The target is kinesin light chain from Rotaria sordida, possibly a single domain of it: MGDYSKALEFYENSLKIREKALSPNHPSLATSYNNIGEVYRNMGDYSKALEFHEKSLKIREKALPPNHPDLAMSYNNIGAVYNNMGDYSKALEFYEKAHKIKEKALPPNHPELAISYGNIGQVYNNMGN

The starting antibody Fv, numbered sequentially along each chain, is: VH: EVQLVESGGGLVKPGGSLKLSCAASGFTFSDYAMSWVRQTPEKRLEWVAMINDDGDRKYYPDSVKGRFTISRDNAKNTLYLQMSSLRSEDTAMYYCARFKLPSGFDYWGQGTLVTVSS VL: DIQMTQSPASQSASLGESVTITCLASQTIEQYVAWYQQKPGKSPQLLIYAASNLADGVPSRFSGSGSGTKFSFKISSLQAEDFVSYYCQQTYMFPLTFGGGTKLEIK

The predicted pose of the binder on its target:
Amino acid sequence: MGDYSKALEFYENSLKIREKALSPNHPSLATSYNNIGEVYRNMGDYSKALEFHEKSLKIREKALPPNHPDLAMSYNNIGAVYNNMGDYSKALEFYEKAHKIKEKALPPNHPELAISYGNIGQVYNNMGN
Amino acid sequence: EVQLVESGGGLVKPGGSLKLSCAASGFTFSDYAMSWVRQTPEKRLEWVAMINDDGDRKYYPDSVKGRFTISRDNAKNTLYLQMSSLRSEDTAMYYCARFKLPSGFDYWGQGTLVTVSS
Amino acid sequence: DIQMTQSPASQSASLGESVTITCLASQTIEQYVAWYQQKPGKSPQLLIYAASNLADGVPSRFSGSGSGTKFSFKISSLQAEDFVSYYCQQTYMFPLTFGGGTKLEIK
Repeated sequence: MGDYSKALEFYENSLKIREKALSPNHPSLATSYNNIGEVYRNMGDYSKALEFHEKSLKIREKALPPNHPDLAMSYNNIGAVYNNMGDYSKALEFYEKAHKIKEKALPPNHPELAISYGNIGQVYNNMGN
Repeated sequence: EVQLVESGGGLVKPGGSLKLSCAASGFTFSDYAMSWVRQTPEKRLEWVAMINDDGDRKYYPDSVKGRFTISRDNAKNTLYLQMSSLRSEDTAMYYCARFKLPSGFDYWGQGTLVTVSS
Repeated sequence: DIQMTQSPASQSASLGESVTITCLASQTIEQYVAWYQQKPGKSPQLLIYAASNLADGVPSRFSGSGSGTKFSFKISSLQAEDFVSYYCQQTYMFPLTFGGGTKLEIK
């Protein structure tokens, strides 16, 4: 508990400064929300993890051009939260969205595609089939 | 070879409307985000609209938001720009451009001229 | 909005010389910079993307560097066909914005 509490304190202070200094859809705000979402996921608070990751994704969808790698990161992070929760249908949905972006941006044998396939495979393995 | 051919430009009065078209060939059109970029008489380049590959997301700068609408017909390999409430500052060469990160605007058409003058 | 301040606006040089054009972004854009060449009466053509990568078919005398807010575009051993206009552009976030351009003229 000690390190997560400190992590949240500093990330929330960073977010407060950015909210006052930056426009509402600035990508740095999405980074702050993403970081907070990951701390909550590591703590096992999946409800709050989803809340912050979805705030991050909303900003990135508005601010970033199509197929930006940070969009894939947001989809991947949401998929990971759903996988931790055991909602494998939702986990697959978001992992496949991340994979689609990577397929369009990367050559066919790129290592990031292998990681993306691995994430999807892990969800199927968790389903027990 | 990638080919982008714009049409529909012309002379229009302030407050008028025009619809631009861009015919695409030489690539799988439905796999790419597409954009309109304009060049003013002063040679400044300005991004004016972007649409993602399946057309469910559209993006505009504040200067044209509410007046311009980007659209695409993936069955016809065609990109459109509906312009309304045109102003003299909209006078420019309008280019159709293909967009893909990390490259940016990797292919451009030849442009179609829009002149807004009384 | 991210302003791209491109300098110089014009530059004279001789064949065989090297020139450097710069763009300053008003805030960090990481490496999301593209450089375009535009010949008179023609549309822009992509030369450099992601700050330092050559687009396909672009001669190696063109190069780019930088990250964050400061970016450079260099042409080594200038050829006659290089005396045209050049633009930088950020591809980091909407609205996408271009530098004001640099016209390169033969001396």

All structures and effects described here are computed, and none comes from a measurement.

The first trial examines heavy L101M, in CDR-H3. Predicted binding to the target is enhanced by it. The leucine rests against target H68, while the methionine also reaches P65 and N67 in the same loop. Its longer, flexible side chain probably follows the loop more closely. A hydrogen bond from heavy R57 to target Y75 is lost, but the mutation is carried forward.

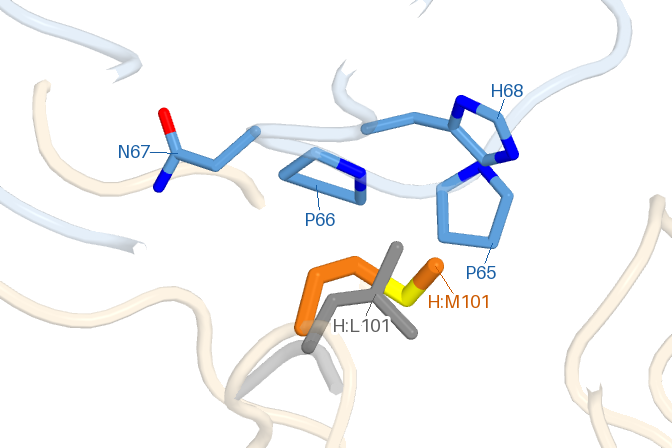
Heavy L101M beside target P65, N67 and H68, with the old side chain in gray, the new one in orange and target residues in blue. Dashes in these pictures mark polar contacts in a single prediction; the text follows the consensus of the predictions, so the two can differ.

In comparison to the running best, the binder carrying heavy N52Q shows a predicted loss of affinity. Both amides lie against target P66 from CDR-H2, so the contacts do not explain the difference. The longer glutamine may fit less comfortably beside the proline ring. Heavy N52 stays.

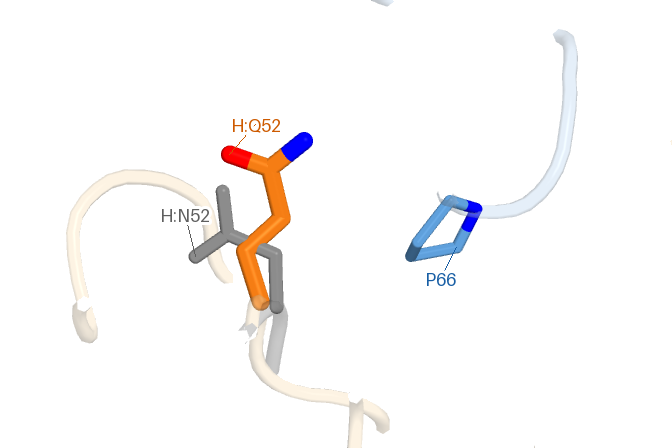
Heavy N52Q next to target P66.

Heavy F99L vs. the running best: much weaker in the prediction. The CDR-H3 phenylalanine sits against target P65, and with leucine the binder cannot be placed reliably on the target. Aromatic faces stack well on proline rings, and the smaller aliphatic side chain probably cannot supply that support. The phenylalanine is retained.

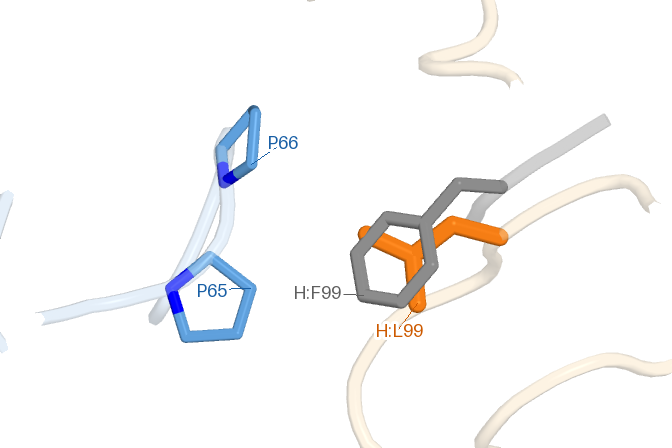
Heavy F99L with target P65 and P66.

After heavy D31N and light L96S, the binder is expected to bind far more loosely. Heavy D31 in CDR-H1 only grazes target K104, and light L96 in CDR-L3 only grazes P65, yet the variant has no dependable binding position. The serine might remove hydrophobic support beneath the binding loops, but the two effects cannot be separated. Neither mutation is kept.

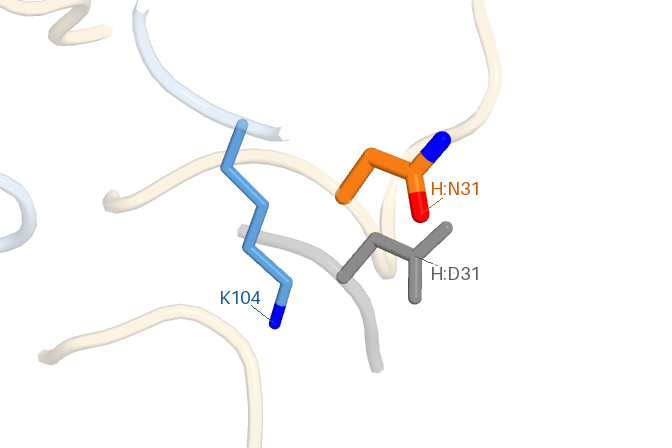
Heavy D31N near target K104.

The next trial pairs heavy K100D with light Y92H. Modelled binding is diminished, and the binder sits differently on the target. Heavy K100 in CDR-H3 is by now only brushing target K104, and the aspartate instead hydrogen-bonds to N25. In CDR-L3, the tyrosine's contact with target P27 gives way to a histidine that hydrogen-bonds to S23 and H26 and leans on H26. The new bonds apparently do not make up for leaving the earlier arrangement, and the pair is dropped.

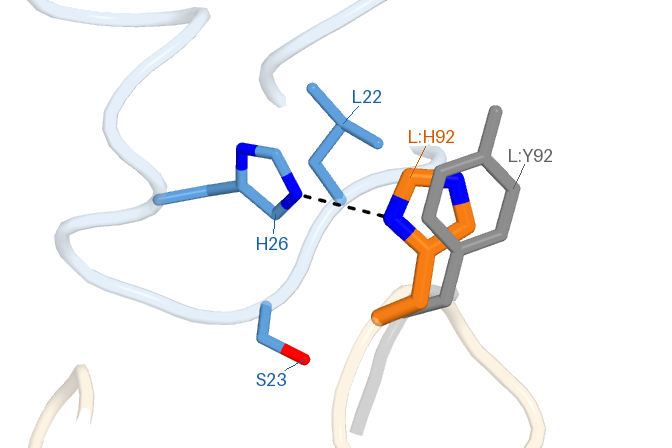
Light Y92H with target L22, S23 and H26, the old binder superimposed on the new pose.

Relative to the running best, the binder with light Q27L shows essentially no change in predicted affinity. The CDR-L1 glutamine hydrogen-bonds to target H26, which the nonpolar leucine merely skims. Heavy M101 also loses its contact with target P65. The hydrogen bond seems to add little, perhaps because water can satisfy both partners. The running best stands.

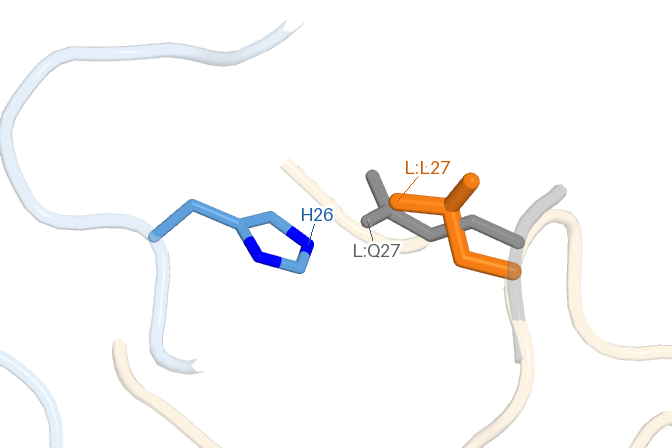
Light Q27L beside target H26.

Light F94D vs. the running best: far weaker, as computed. From CDR-L3, the phenylalanine covers target A63, L64 and P65, and its backbone hydrogen-bonds to that of A63. With aspartate, no convincing complex emerges. A short, charged side chain is probably a poor partner for this nonpolar patch, where it would shed water with no opposite charge to meet. Light F94 remains.

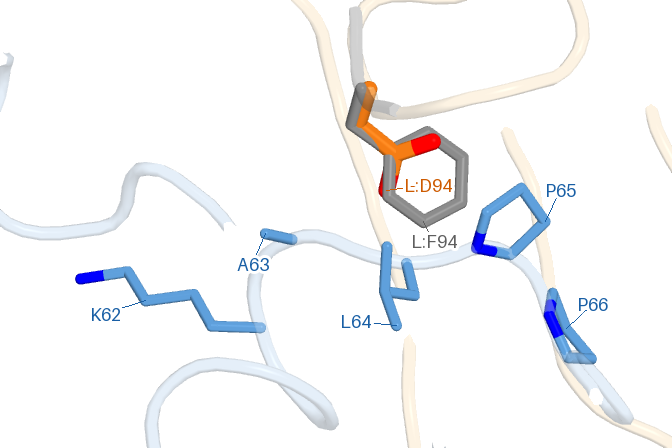
Light F94D along target A63, L64 and P65, the variant superimposed on the earlier design's pose.

After heavy D53G, the binder is predicted to bind about as before. The CDR-H2 aspartate forms a salt bridge with target K104, whereas glycine makes no lasting contact. Elsewhere, light F94 picks up target P66. Either the salt bridge is worth little in this geometry or the new packing offsets its loss. The glycine is not adopted.

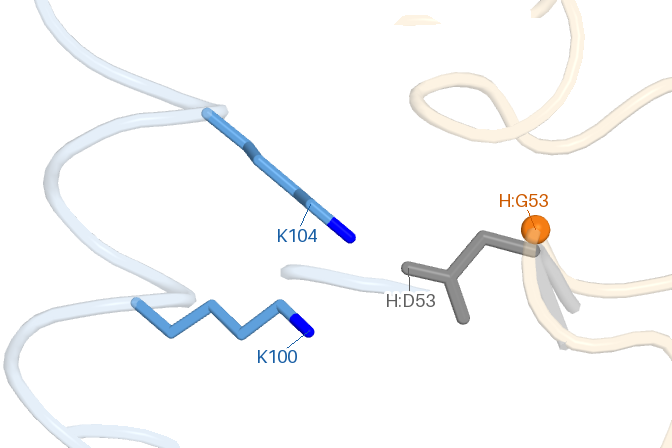
Heavy D53G near target K100 and K104.

Heavy R57H, also in CDR-H2, is examined next. Predicted binding is largely unaffected. The arginine lies against target E61 and forms a salt bridge with it, while the shorter, mostly neutral histidine has no consistent partner. This charge pair appears dispensable when the rest of the interface is intact. The arginine stays.

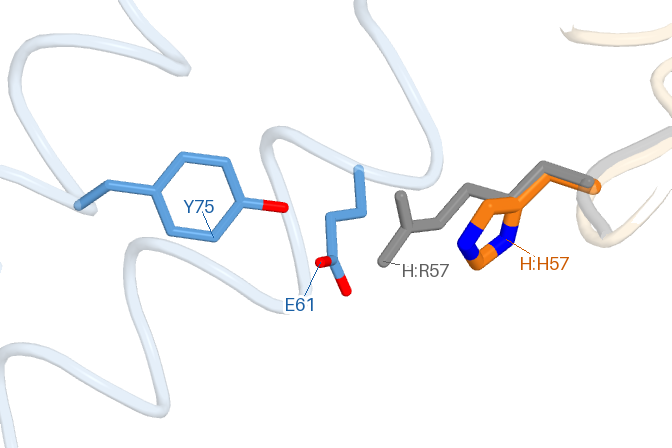
Heavy R57H with target E61 and Y75.

Compared with the running best, the binder carrying heavy D31R shows no appreciable change in modelled affinity. The aspartate just reaches target K104, and the arginine makes similarly faint contact with E103 and K104. Tolerance of a charge reversal suggests a peripheral position, and points to light L96S as the likelier, though unproven, cause of the earlier loss with heavy D31N. The mutation is set aside.

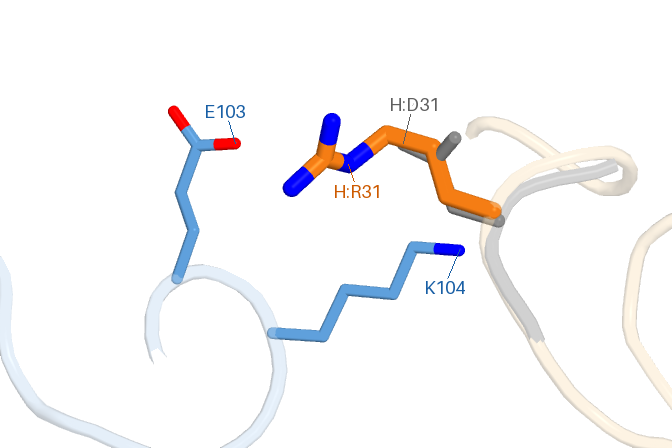
Heavy D31R near target E103 and K104.

Heavy M101W with heavy P102I vs. the running best: predicted to be weaker. Tryptophan keeps the methionine's contacts with target N67 and H68 but trades P65 for P69. Neither proline nor isoleucine at heavy 102 engages the target steadily. The bulky ring may fit the loop less well, or CDR-H3 may need the proline's rigidity, and this trial cannot tell which. Both mutations are discarded.

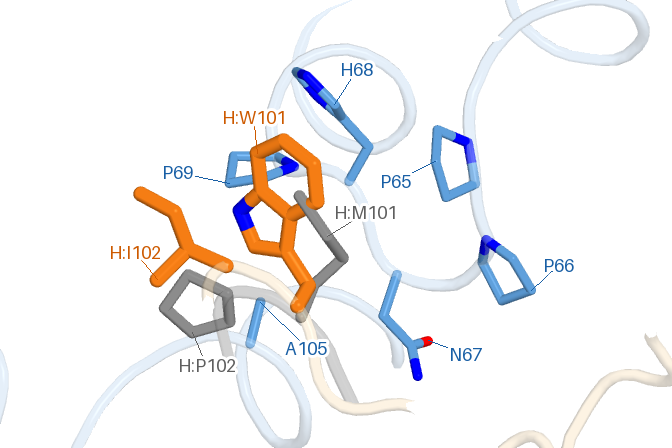
Heavy M101W and P102I with target P65, N67, H68, P69 and A105.

After heavy D53E, the binder is expected to bind more tightly. Glutamate keeps the salt bridge to target K104 and adds a hydrogen bond to N67. The extra methylene plausibly lets the carboxylate serve both partners, which would explain a gain where the shorter aspartate does no better than glycine. This variant becomes the running best.

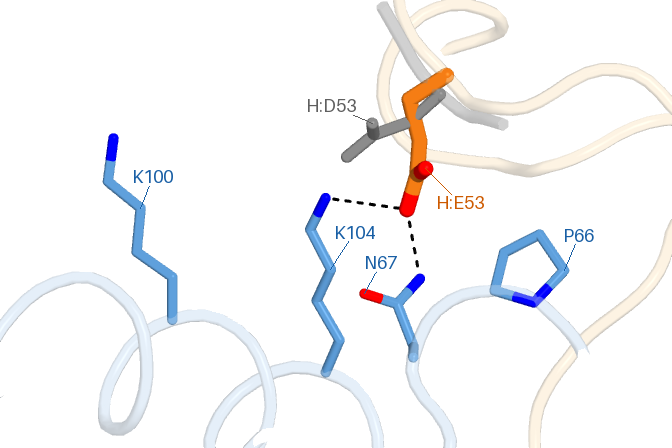
Heavy D53E among target P66, N67 and K104.

Here light Y92D is examined. Computed binding is diminished by it. The tyrosine's packing against target P27 disappears, and the binder shifts so that the aspartate residue hydrogen-bonds to S23, through the backbone, and to H26. This resembles the shift in the variant containing light Y92H, suggesting that the tyrosine helps hold the orientation in these designs. The running best is unchanged.

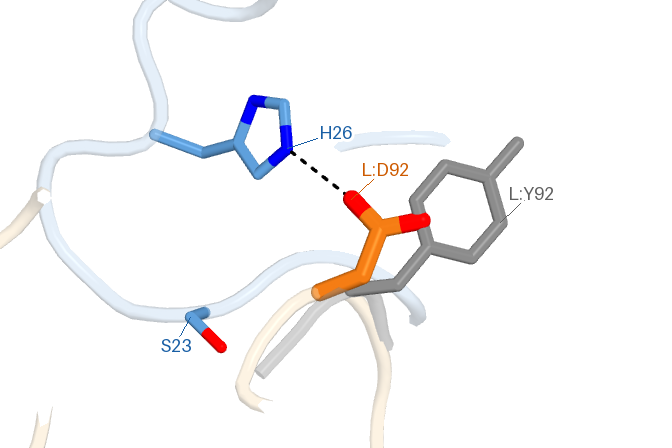
Light Y92D with target S23 and H26, the old binder superimposed on the new pose.

Against the running best, the binder carrying heavy E53Q and heavy R57Y shows a large predicted loss of affinity. The glutamine gives up the bonds to target N67 and K104, only brushing them and P66. The tyrosine replaces the salt bridge to target E61 with a hydrogen bond. Light Y32 gains contact with target P69, and light F94 with A63. Each salt bridge was expendable in an earlier design, so losing both at once may be the problem, although either new side chain could also be unfavorable itself. Neither is kept.

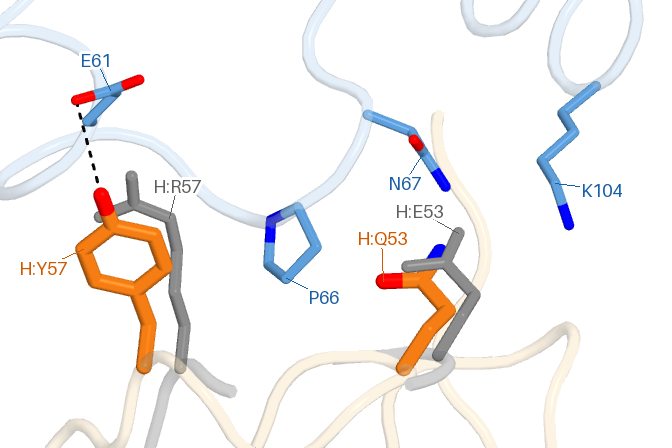
Heavy E53Q and R57Y with target E61, P66, N67 and K104.

Light I29V vs. the running best: about equivalent in the prediction. Neither side chain at this CDR-L1 position makes sustained contact with the target, so trimming a methyl group would be expected to matter little. Light F94 gains packing against target A63 without evident benefit. The isoleucine is left in place.

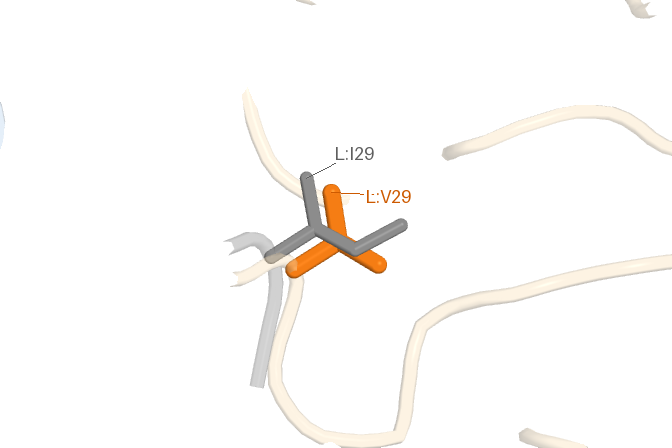
Light I29V, with no target residue close enough to be drawn.

After light T91I and light Y92D, the binder is predicted to bind more tightly. The threonine lightly touches target P65, and the isoleucine lightly touches both P65 and H68. The aspartate gives up the tyrosine's contact with target P27 and hydrogen-bonds to H68 through both backbone and side chain. Heavy P102 now meets target A105, light Y32 meets P69, and light F94 meets A63. Since light Y92D alone is unfavorable, the isoleucine presumably helps seat CDR-L3 with the aspartate facing H68, though it is not tested by itself. Both mutations are carried forward.

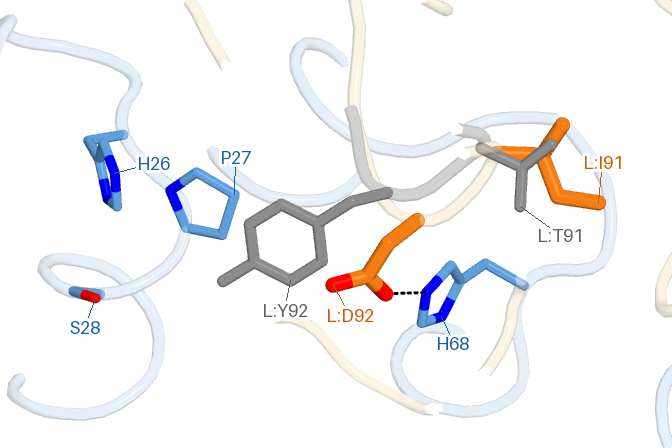
Light T91I and Y92D with target H26, P27 and H68.

The best design overall carries heavy D53E and L101M with light T91I and Y92D. Its predicted binding is far stronger than that of the starting design, with moderate confidence in the modelled interface. Its sequence is: VH: EVQLVESGGGLVKPGGSLKLSCAASGFTFSDYAMSWVRQTPEKRLEWVAMINEDGDRKYYPDSVKGRFTISRDNAKNTLYLQMSSLRSEDTAMYYCARFKMPSGFDYWGQGTLVTVSS VL: DIQMTQSPASQSASLGESVTITCLASQTIEQYVAWYQQKPGKSPQLLIYAASNLADGVPSRFSGSGSGTKFSFKISSLQAEDFVSYYCQQIDMFPLTFGGGTKLEIK

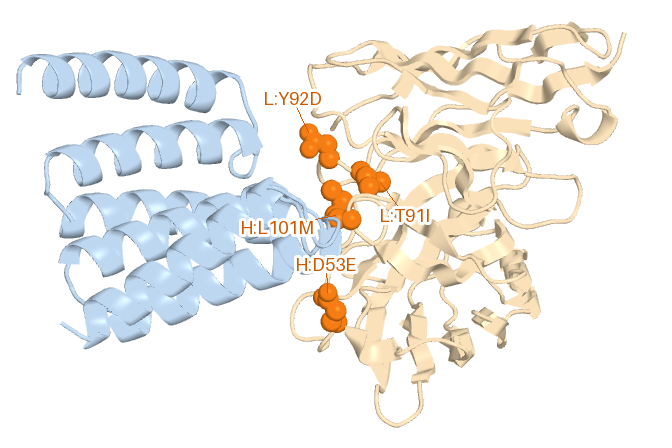
The whole final complex, with the target in pale blue, the binder in pale orange and side chains that differ from the start as orange spheres.

The predictions favor a binder that encloses the target's proline-rich loop from L64 to H68. Heavy F99 and light F94 appear to carry this interface, with aromatic rings against target P65 and the residues just before it. Heavy A33, M50, N52 and Y59 surround target P66, with asparagine preferred to glutamine at heavy 52. Heavy 101 favors a flexible methionine along target N67 and H68. Polar groups help where they reach their partners: glutamate at heavy 53 for target N67 and K104, and aspartate at light 92 for target H68, provided isoleucine accompanies it at light 91.

The predictions disfavor replacing either phenylalanine with the smaller side chains tried, removing both CDR-H2 salt bridges together, and changes at light 92 that draw the binder toward target S23. Heavy K100, heavy P102 and light L96 are safest retained, although each is altered only as part of an unfavorable pair. Heavy 31 and light 27 and 29 tolerate the single mutations tried but show no predicted gain from them.